# Mutating a minibinder against a CBS domain protein

The starting design is a 92-residue minibinder that lays one strand along the edge of a target sheet and rests a helix against a target helix. The target is a CBS domain protein from Pseudonocardia.

Target sequence: MTTGPQRLAAPPESRDGDPPVSRMMTRRIIGLTPDAPASAALTLMASAGVHHLPVFYGNRCRAVLREADVIQHLAASPTSPVDRAATRVGRLIRPLTSVDMSARRSDAARCMNAAGTDAVLVIGHHGPAGIVTAADLVRSLADERAHPESAPS

Starting design: MWLYFTFDVKKKKPLTEEQLKELIEAIEDWAPENNPRVVVVVIVVSSSPDKHTIRVFARLDEDDPDPDYEELFEELIERFASLRFFRFLRRR

The two are predicted to dock like this:
């Protein structure tokens, strides 16, 4: 038994446990409008190397298009290729999930889990600031060292 | 402060995959390589079969503007102009 000092939680997690979303978010946001055809969305995803596209109504981002949902749509219908490829993005969207700039990695993860999504938009004081995906969260964890004593001073 | 740019695609067809890759590379070269603090939103718009545009909204990530703020965004305009995909380049 002993050591009352060790019962004290570690100092606030300023450096080790839960970095802010700004450290891992992508500041380049590539999206499209809801009237775009599904084929254009796939082309844009391939060209940009992304699997999610924010969907903009005017200058406001209200929804997200997932590559998996587009692919599922194209694979599921026995209708003509023209009909499948012409489906409007607005028919295939999911609700936008967002966090603000004060959010930490764990907050983004909880938000994704609660909403059943794998991407969130980061909203700053002046509007959109970036996007974080589940893959970004995994990469952030992988970049941490297994041994905390190797952290820089 | 956001800067807004609208680029009308030169022909009556959407950009091809290769052209989109070149556009995206120009943005990546501009922002992450030389200007990592820039937030940029690129919206691909097809308003009709014959009209295609690219909307670009850009700002610095910080509250204080860089003294070379206008020069920074003129670099973006010049990079887009060099692609020769767009009919006329306007700032808004």
């Amino acid at each position: 038994m002993t050591t009352g000092p060790q019962r004290l939680a570690a100092p606030p997690e300023s450096r080790d446990g839960d970095p802010p979303v700004s450290r891992m978010m992508t500041r380049r946001i590539i999206g499209l409008t809801p009237d775009a055809p599904a084929s254009a969305a796939l082309t844009l995803m391939a060209s940009a190397g992304v699997h999610h596209l924010p969907v903009f109504y005017g200058n406001r981002c209200r929804a997200v298009l997932r590559e998996a949902d587009v692919i599922q749509h194209l694979a599921a219908s026995p209708t003509s290729p023209v009909d499948r490829a012409a489906t409007r993005v607005g028919r295939l969207i999911r609700p936008l999930t967002s966090v603000d700039m004060s959010a930490r990695r764990s907050d983004a993860a909880r938000c994704m889990n609660a909403a059943g999504t794998d991407a969130v938009l980061v909203i700053g004081h002046h509007g959109p600031a970036g996007i974080v995906t589940a893959a970004d969260l995994v990469r952030s964890l992988a970049d941490e060292r297994a041994h905390p004593e190797s952290a820089p001073s | 402060m956001w800067l807004y740019f609208t680029f009308d695609v030169k022909k009556k067809k959407p950009l091809t995959e290769e052209q989109l890759k070149e556009l995206i590379e120009a943005i990546e070269d501009w922002a992450p390589e030389n200007n990592p603090r820039v937030v940029v939103v690129v919206i691909v718009v097809s308003s009709s079969p014959d009209k295609h545009t690219i909307r670009v909204f850009a700002r610095l990530d910080e509250d204080d503007p860089d003294p070379d703020y206008e020069e920074l965004f003129e670099e973006l305009i010049e990079r887009f102009a060099s692609l020769r995909f767009f009919r006329f380049l306007r700032r808004r």

All structures and effects on binding here are computed rather than measured, with each outcome reflecting how a structure prediction model judges the interface.

On the binder's second strand, V40, V42 and V44 form backbone hydrogen bonds with target R27, I29 and G31. On its first helix, L20 and I24 cover the surface around target L44 and S47, while E28 forms a salt bridge with target R28. Binder W2 and R59 reach target H126 and P128. Below, residues belong to the binder unless marked as the target's.

## Trial 1: P36L, V44I, S46H and D61S

These four mutations make the modelled interaction much weaker. Position 44 loses its backbone pairing with target G31 and its packing against target L44, and I24 leaves target S47. Disturbed strand pairing is a plausible cause, though no single mutation can be blamed.

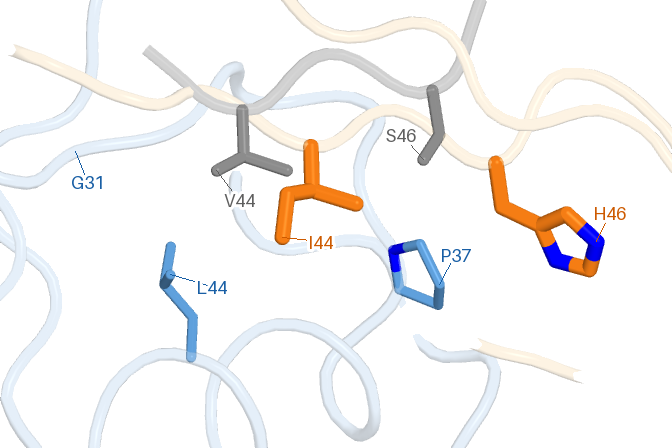
V44I and S46H near target G31, P37 and L44, with old side chains gray, new ones orange and target residues blue. The close-ups each come from a single predicted structure, whose polar contacts are dashed; the description keeps to bonds found in a majority of the models.

## Trial 2: W2Y

With W2Y, the modelled interaction gets weaker. Tryptophan hydrogen-bonds to the backbone of target H126, whereas tyrosine only grazes target H126, G127 and P128. In this pose, the new ring seems poorly placed to replace that bond.

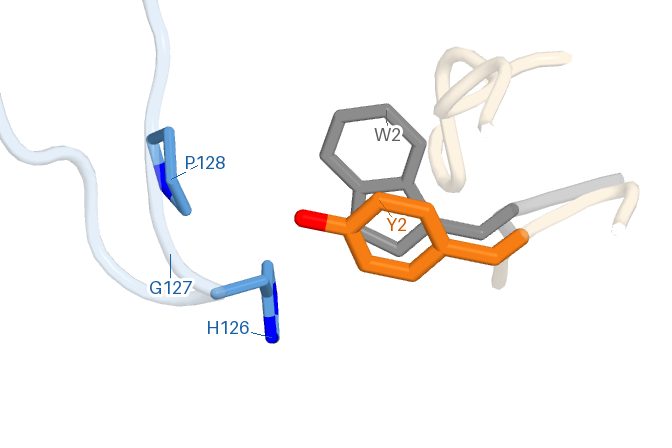
W2Y beside target H126, G127 and P128.

## Trial 3: V44L

V44L weakens the modelled interaction. Leucine keeps valine's contacts, adding backbone pairing with target T33 and packing against target L32. The contacts do not explain the decline, although leucine generally favors strands less than valine does.

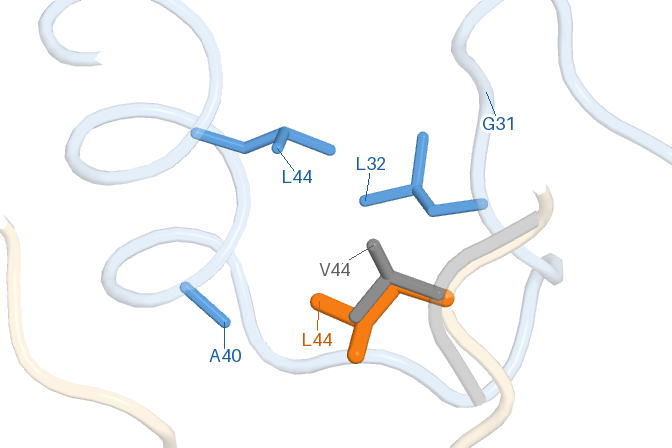
V44L among target G31, L32, A40 and L44.

## Trial 4: R59I

The modelled interaction becomes much weaker with R59I. On the third strand, isoleucine touches target H126 and P128 but cannot make arginine's hydrogen bond to the latter's backbone. Nonpolar contact appears to be a poor substitute here.

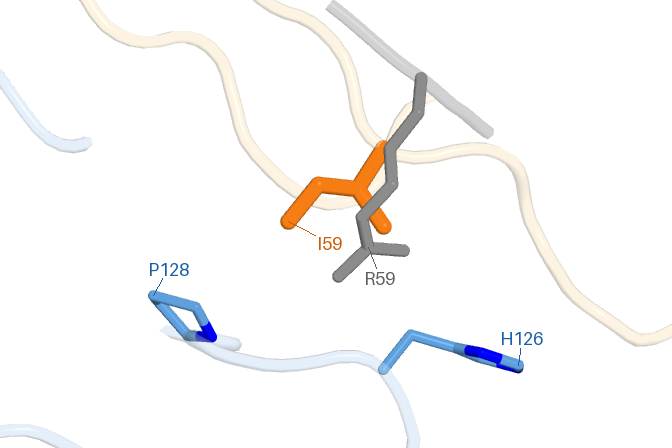
R59I near target H126 and P128, with the old binder laid onto the new pose.

## Trial 5: F5R, V40T, S47I and D63E

Together, these mutations make the modelled interaction stronger. Position 40 gives up pairing with target R27 and I29, and its new hydroxyl bonds to the backbone of target A129. Position 47, which only brushed target D35, now packs against target P37. Positions 5 and 63 make no lasting contact before or after.

The second strand also slips by one residue, so I43 takes over V42's pairing with target I29 and G31. This new alignment may fit better, but the credit belongs to the group. All four mutations are carried forward in the best design so far.

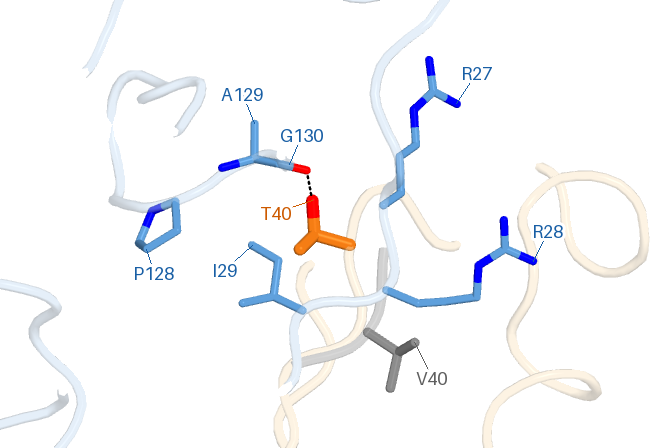
V40T with target R27, R28, I29 and A129.

## Trial 6: L15A, I43P, S46Q and R55H

This set leaves the modelled interaction much weaker, and the binder can no longer be placed reliably. I43P is the natural suspect, because proline lacks the backbone NH that I43 uses in strand pairing. S46Q, however, also replaces a hydrogen-bond partner of target T33.

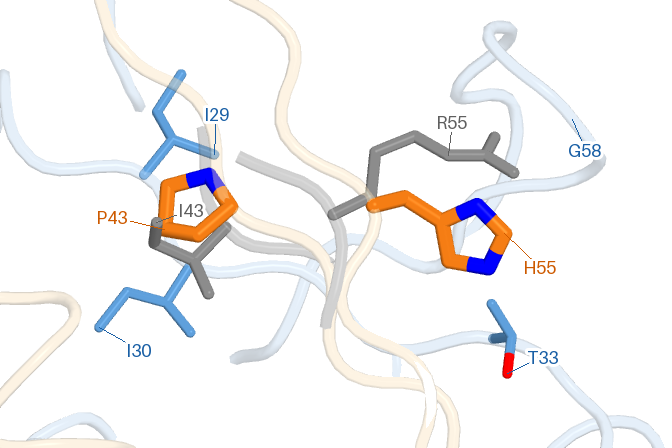
I43P and R55H with target I29, I30, T33 and G58.

## Trial 7: I24E, I43Y, S46T and R59S

A much weaker modelled interaction follows these mutations. Y43 keeps the backbone pairing but loses the packing against target I30, and T46 touches target T33 without serine's hydrogen bond. E24 puts a charge against target S47 and A48, where a nonpolar side chain sat. Any of these could contribute.

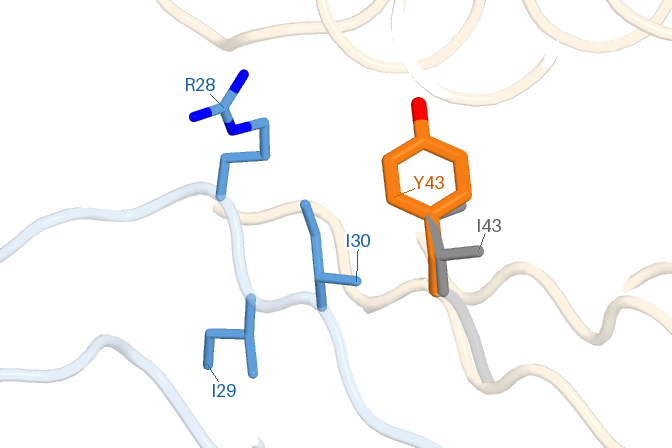
I43Y beside target R28, I29 and I30.

## Trial 8: W2Y

On the best design so far, W2Y strengthens the modelled interaction. Tryptophan's bond to the backbone of target H126 gives way to tyrosine packing against target H126, G127 and P128 and hydrogen-bonding to the backbones of the last two. Nearby, Y4 gains a hydrogen bond to target N59.

The same mutation was unfavorable in trial 2, so the rearrangement in trial 5 probably positions tyrosine to use both its ring and its hydroxyl. A mutation's effect depends on its surroundings. Y2 is carried forward.

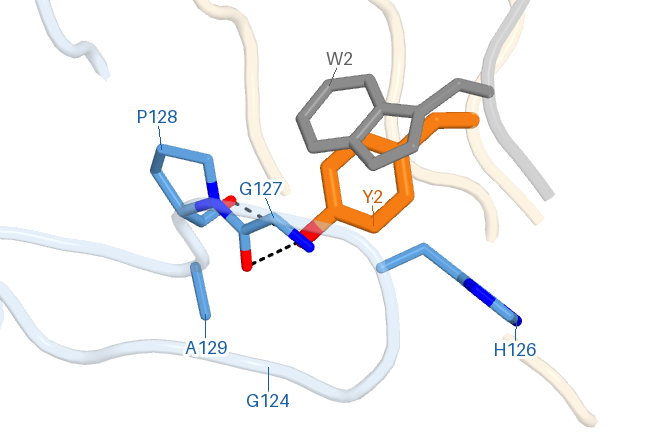
W2Y with target G124, H126, G127, P128 and A129.

## Trial 9: Y2F, E17K, I24Y and R55Q

The modelled interaction gets much weaker with this combination. Lacking the hydroxyl, F2 loses both backbone partners and touches only target H126. Q55 drops arginine's hydrogen bonds to target G58 and N59, and Y24 loses contact with target R28 and S47. Their separate costs are unknown.

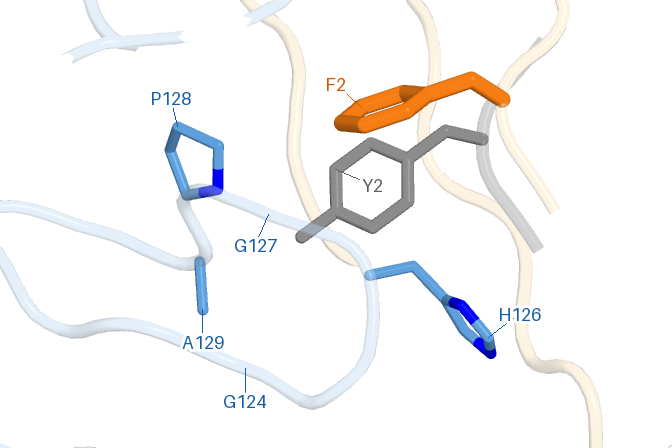
Y2F near target H126, G127 and P128.

## Trial 10: R55F

R55F alone greatly weakens the modelled interaction. Arginine reaches from the third strand to bond with target N59 and the backbone of target G58, while phenylalanine finds no stable contact. Y2 also loses part of its hold. This target loop appears to suit a long hydrogen-bond donor.

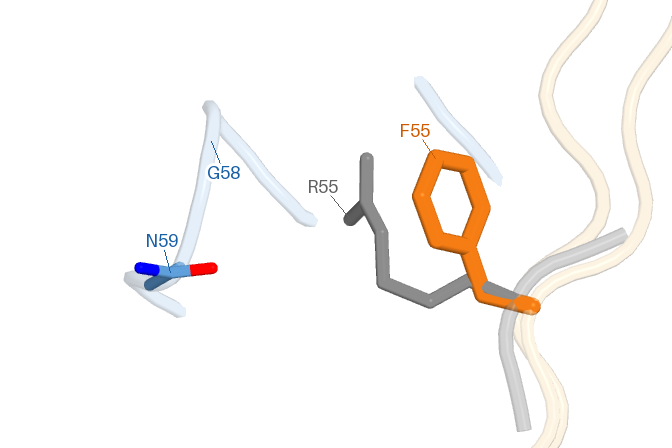
R55F beside target G58 and N59.

## Trial 11: Y4T, V39E, R55M and R59K

With these changes, the modelled interaction is much weaker. T4 and M55 lose the hydrogen bonds to the loop at target G58 and N59. E39, like valine, only skims target R27, forming no salt bridge. K59 avoids arginine's close approach to that like charge but loses contact with target A129, and any relief seems outweighed.

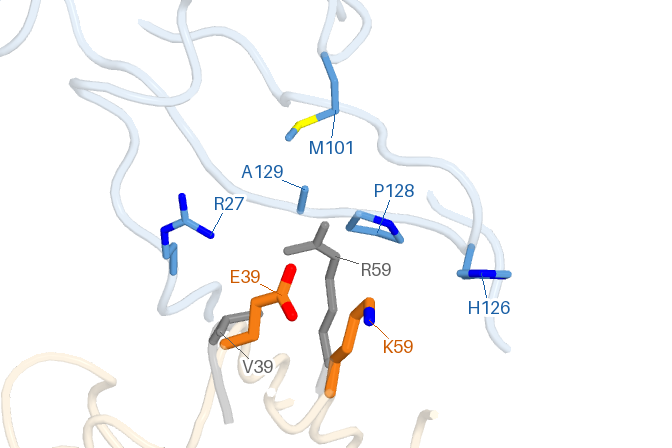
R59K and V39E with target R27, H126, P128 and A129.

## Trial 12: Y4E, L20F, V42I and S46F

These mutations weaken the modelled interaction sharply. E4 loses its hydrogen bond to target N59, F46 cannot make serine's bond to target T33, and F20 keeps target T43 and L44 but leaves target S47. I42 adds contact with target P128, which apparently does not compensate.

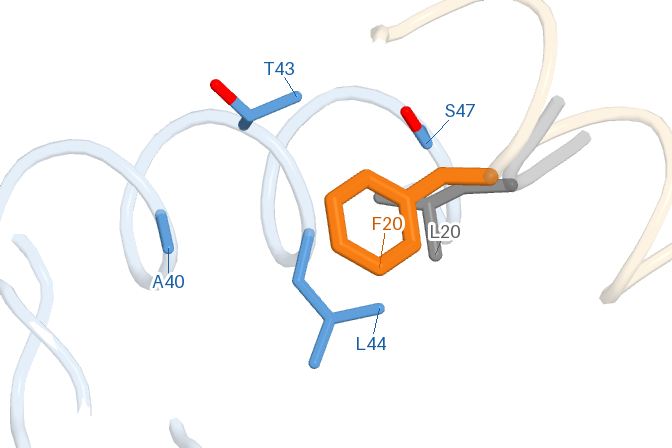
L20F with target A40, T43, L44 and S47.

## Trial 13: S48D

S48D gives a weaker modelled interaction. Serine, late in the second strand, rests against target D35, whereas aspartate makes no lasting contact. Repulsion between the two negative charges is the likely reason.

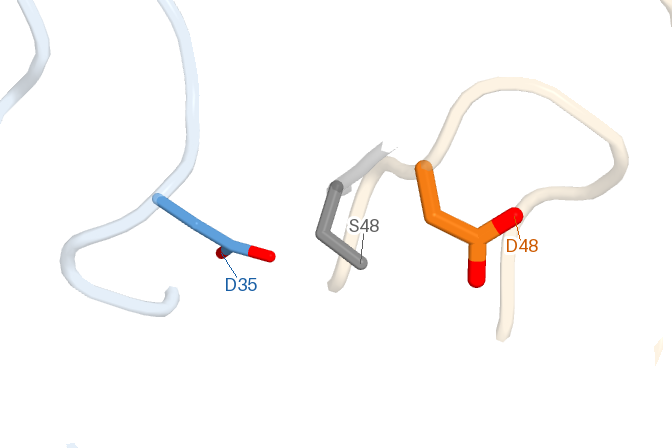
S48D near target D35.

## Trial 14: V42I, V44L, S46F and E74D

Here the modelled interaction becomes much weaker. I42 and L44 keep their contacts and add target P128 and G31, respectively, while position 74 makes no steady contact. F46 loses the hydrogen bond to target T33, and Y4 detaches from target N59. Extra bulk along the strand may unsettle its neighbors.

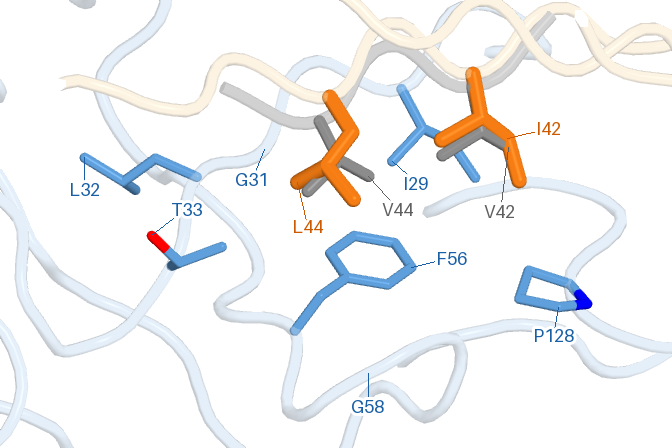
V44L and V42I among target I29, G31, L32, F56 and P128.

## Trial 15: P14N, E28K, I47L and S48I

This group makes the modelled interaction much weaker. E28K removes the salt bridge and puts a positive charge near target R28. L47 loses backbone pairing with target A36 despite finding new packing, and N14 leaves target A40. I48 still touches target D35. The charge reversal is one plausible cause among several.

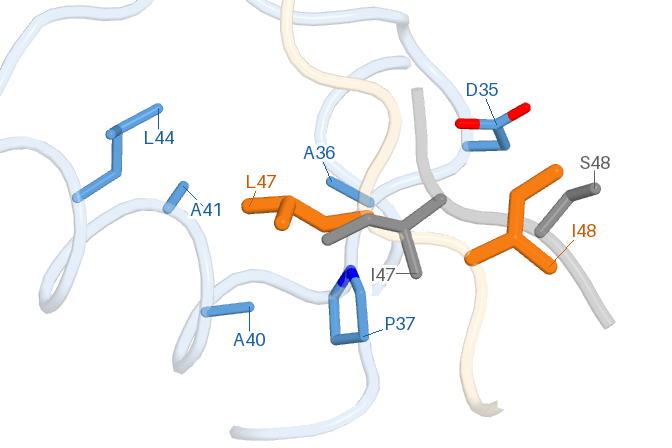
I47L and S48I with target D35, A36, P37, A40 and L44.

## Trial 16: V38E

After V38E, the modelled interaction is much weaker. This loop position had no stable contact and now touches target R27, with a hydrogen bond involving the backbone. However, the binder shifts, and Y2 loses its bonds to target G127 and P128. The local gain seems to cost a more valuable contact elsewhere.

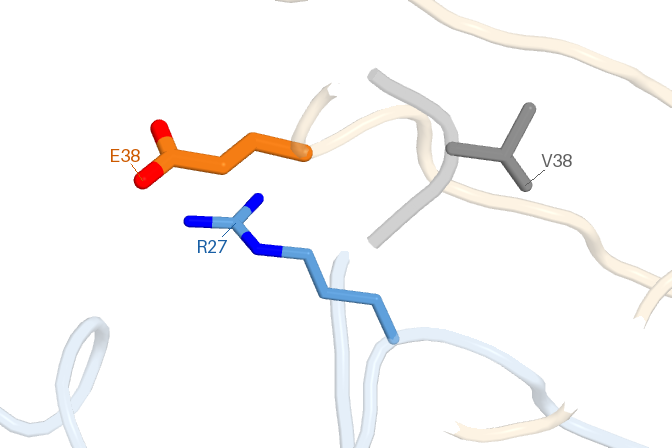
V38E near target R27, with the old binder laid onto the new pose.

## The resulting design

The best design overall comes from trial 8 and carries W2Y, F5R, V40T, S47I and D63E. Its modelled interaction is much stronger than the starting design's, and its interface is predicted with confidence.

Final design: MYLYRTFDVKKKKPLTEEQLKELIEAIEDWAPENNPRVVTVVIVVSISPDKHTIRVFARLDEEDPDPDYEELFEELIERFASLRFFRFLRRR

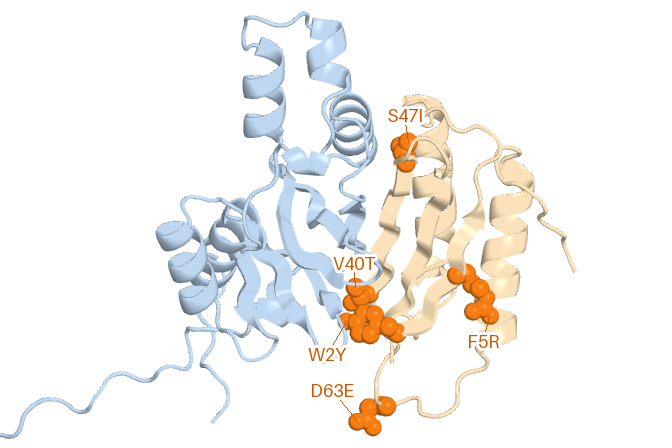
The whole final complex, with the target pale blue, the binder pale orange and side chains that differ from the start as orange spheres.

## What this target wants from a binder

The predictions favor a strand that extends the target's sheet, with V41, I43, V45 and I47 pairing along target R27 to A36. Between them, compact valines at 42 and 44 cover target I29, L32 and F56, while small hydroxyl side chains at 40 and 46 bond to target A129 and T33. On the helix, the favored design has aliphatic L20 and I24, with acidic E28 facing target R28.

Around this core, the predictions favor tyrosine at 2, given the shifted strand, and hydrogen-bonding Y4 and R55 at the loop holding target N59. Single mutations support the choices at 2, 38, 48 and 55, and at 44 and 59 in the starting pose. The rest are inferred from contacts and grouped changes.

The predictions disfavor proline or added bulk in the middle of the pairing strand, nonpolar replacements for hydrogen-bonding arginines, an acid beside target D35, and new contacts that pull the binder away from its existing hydrogen bonds.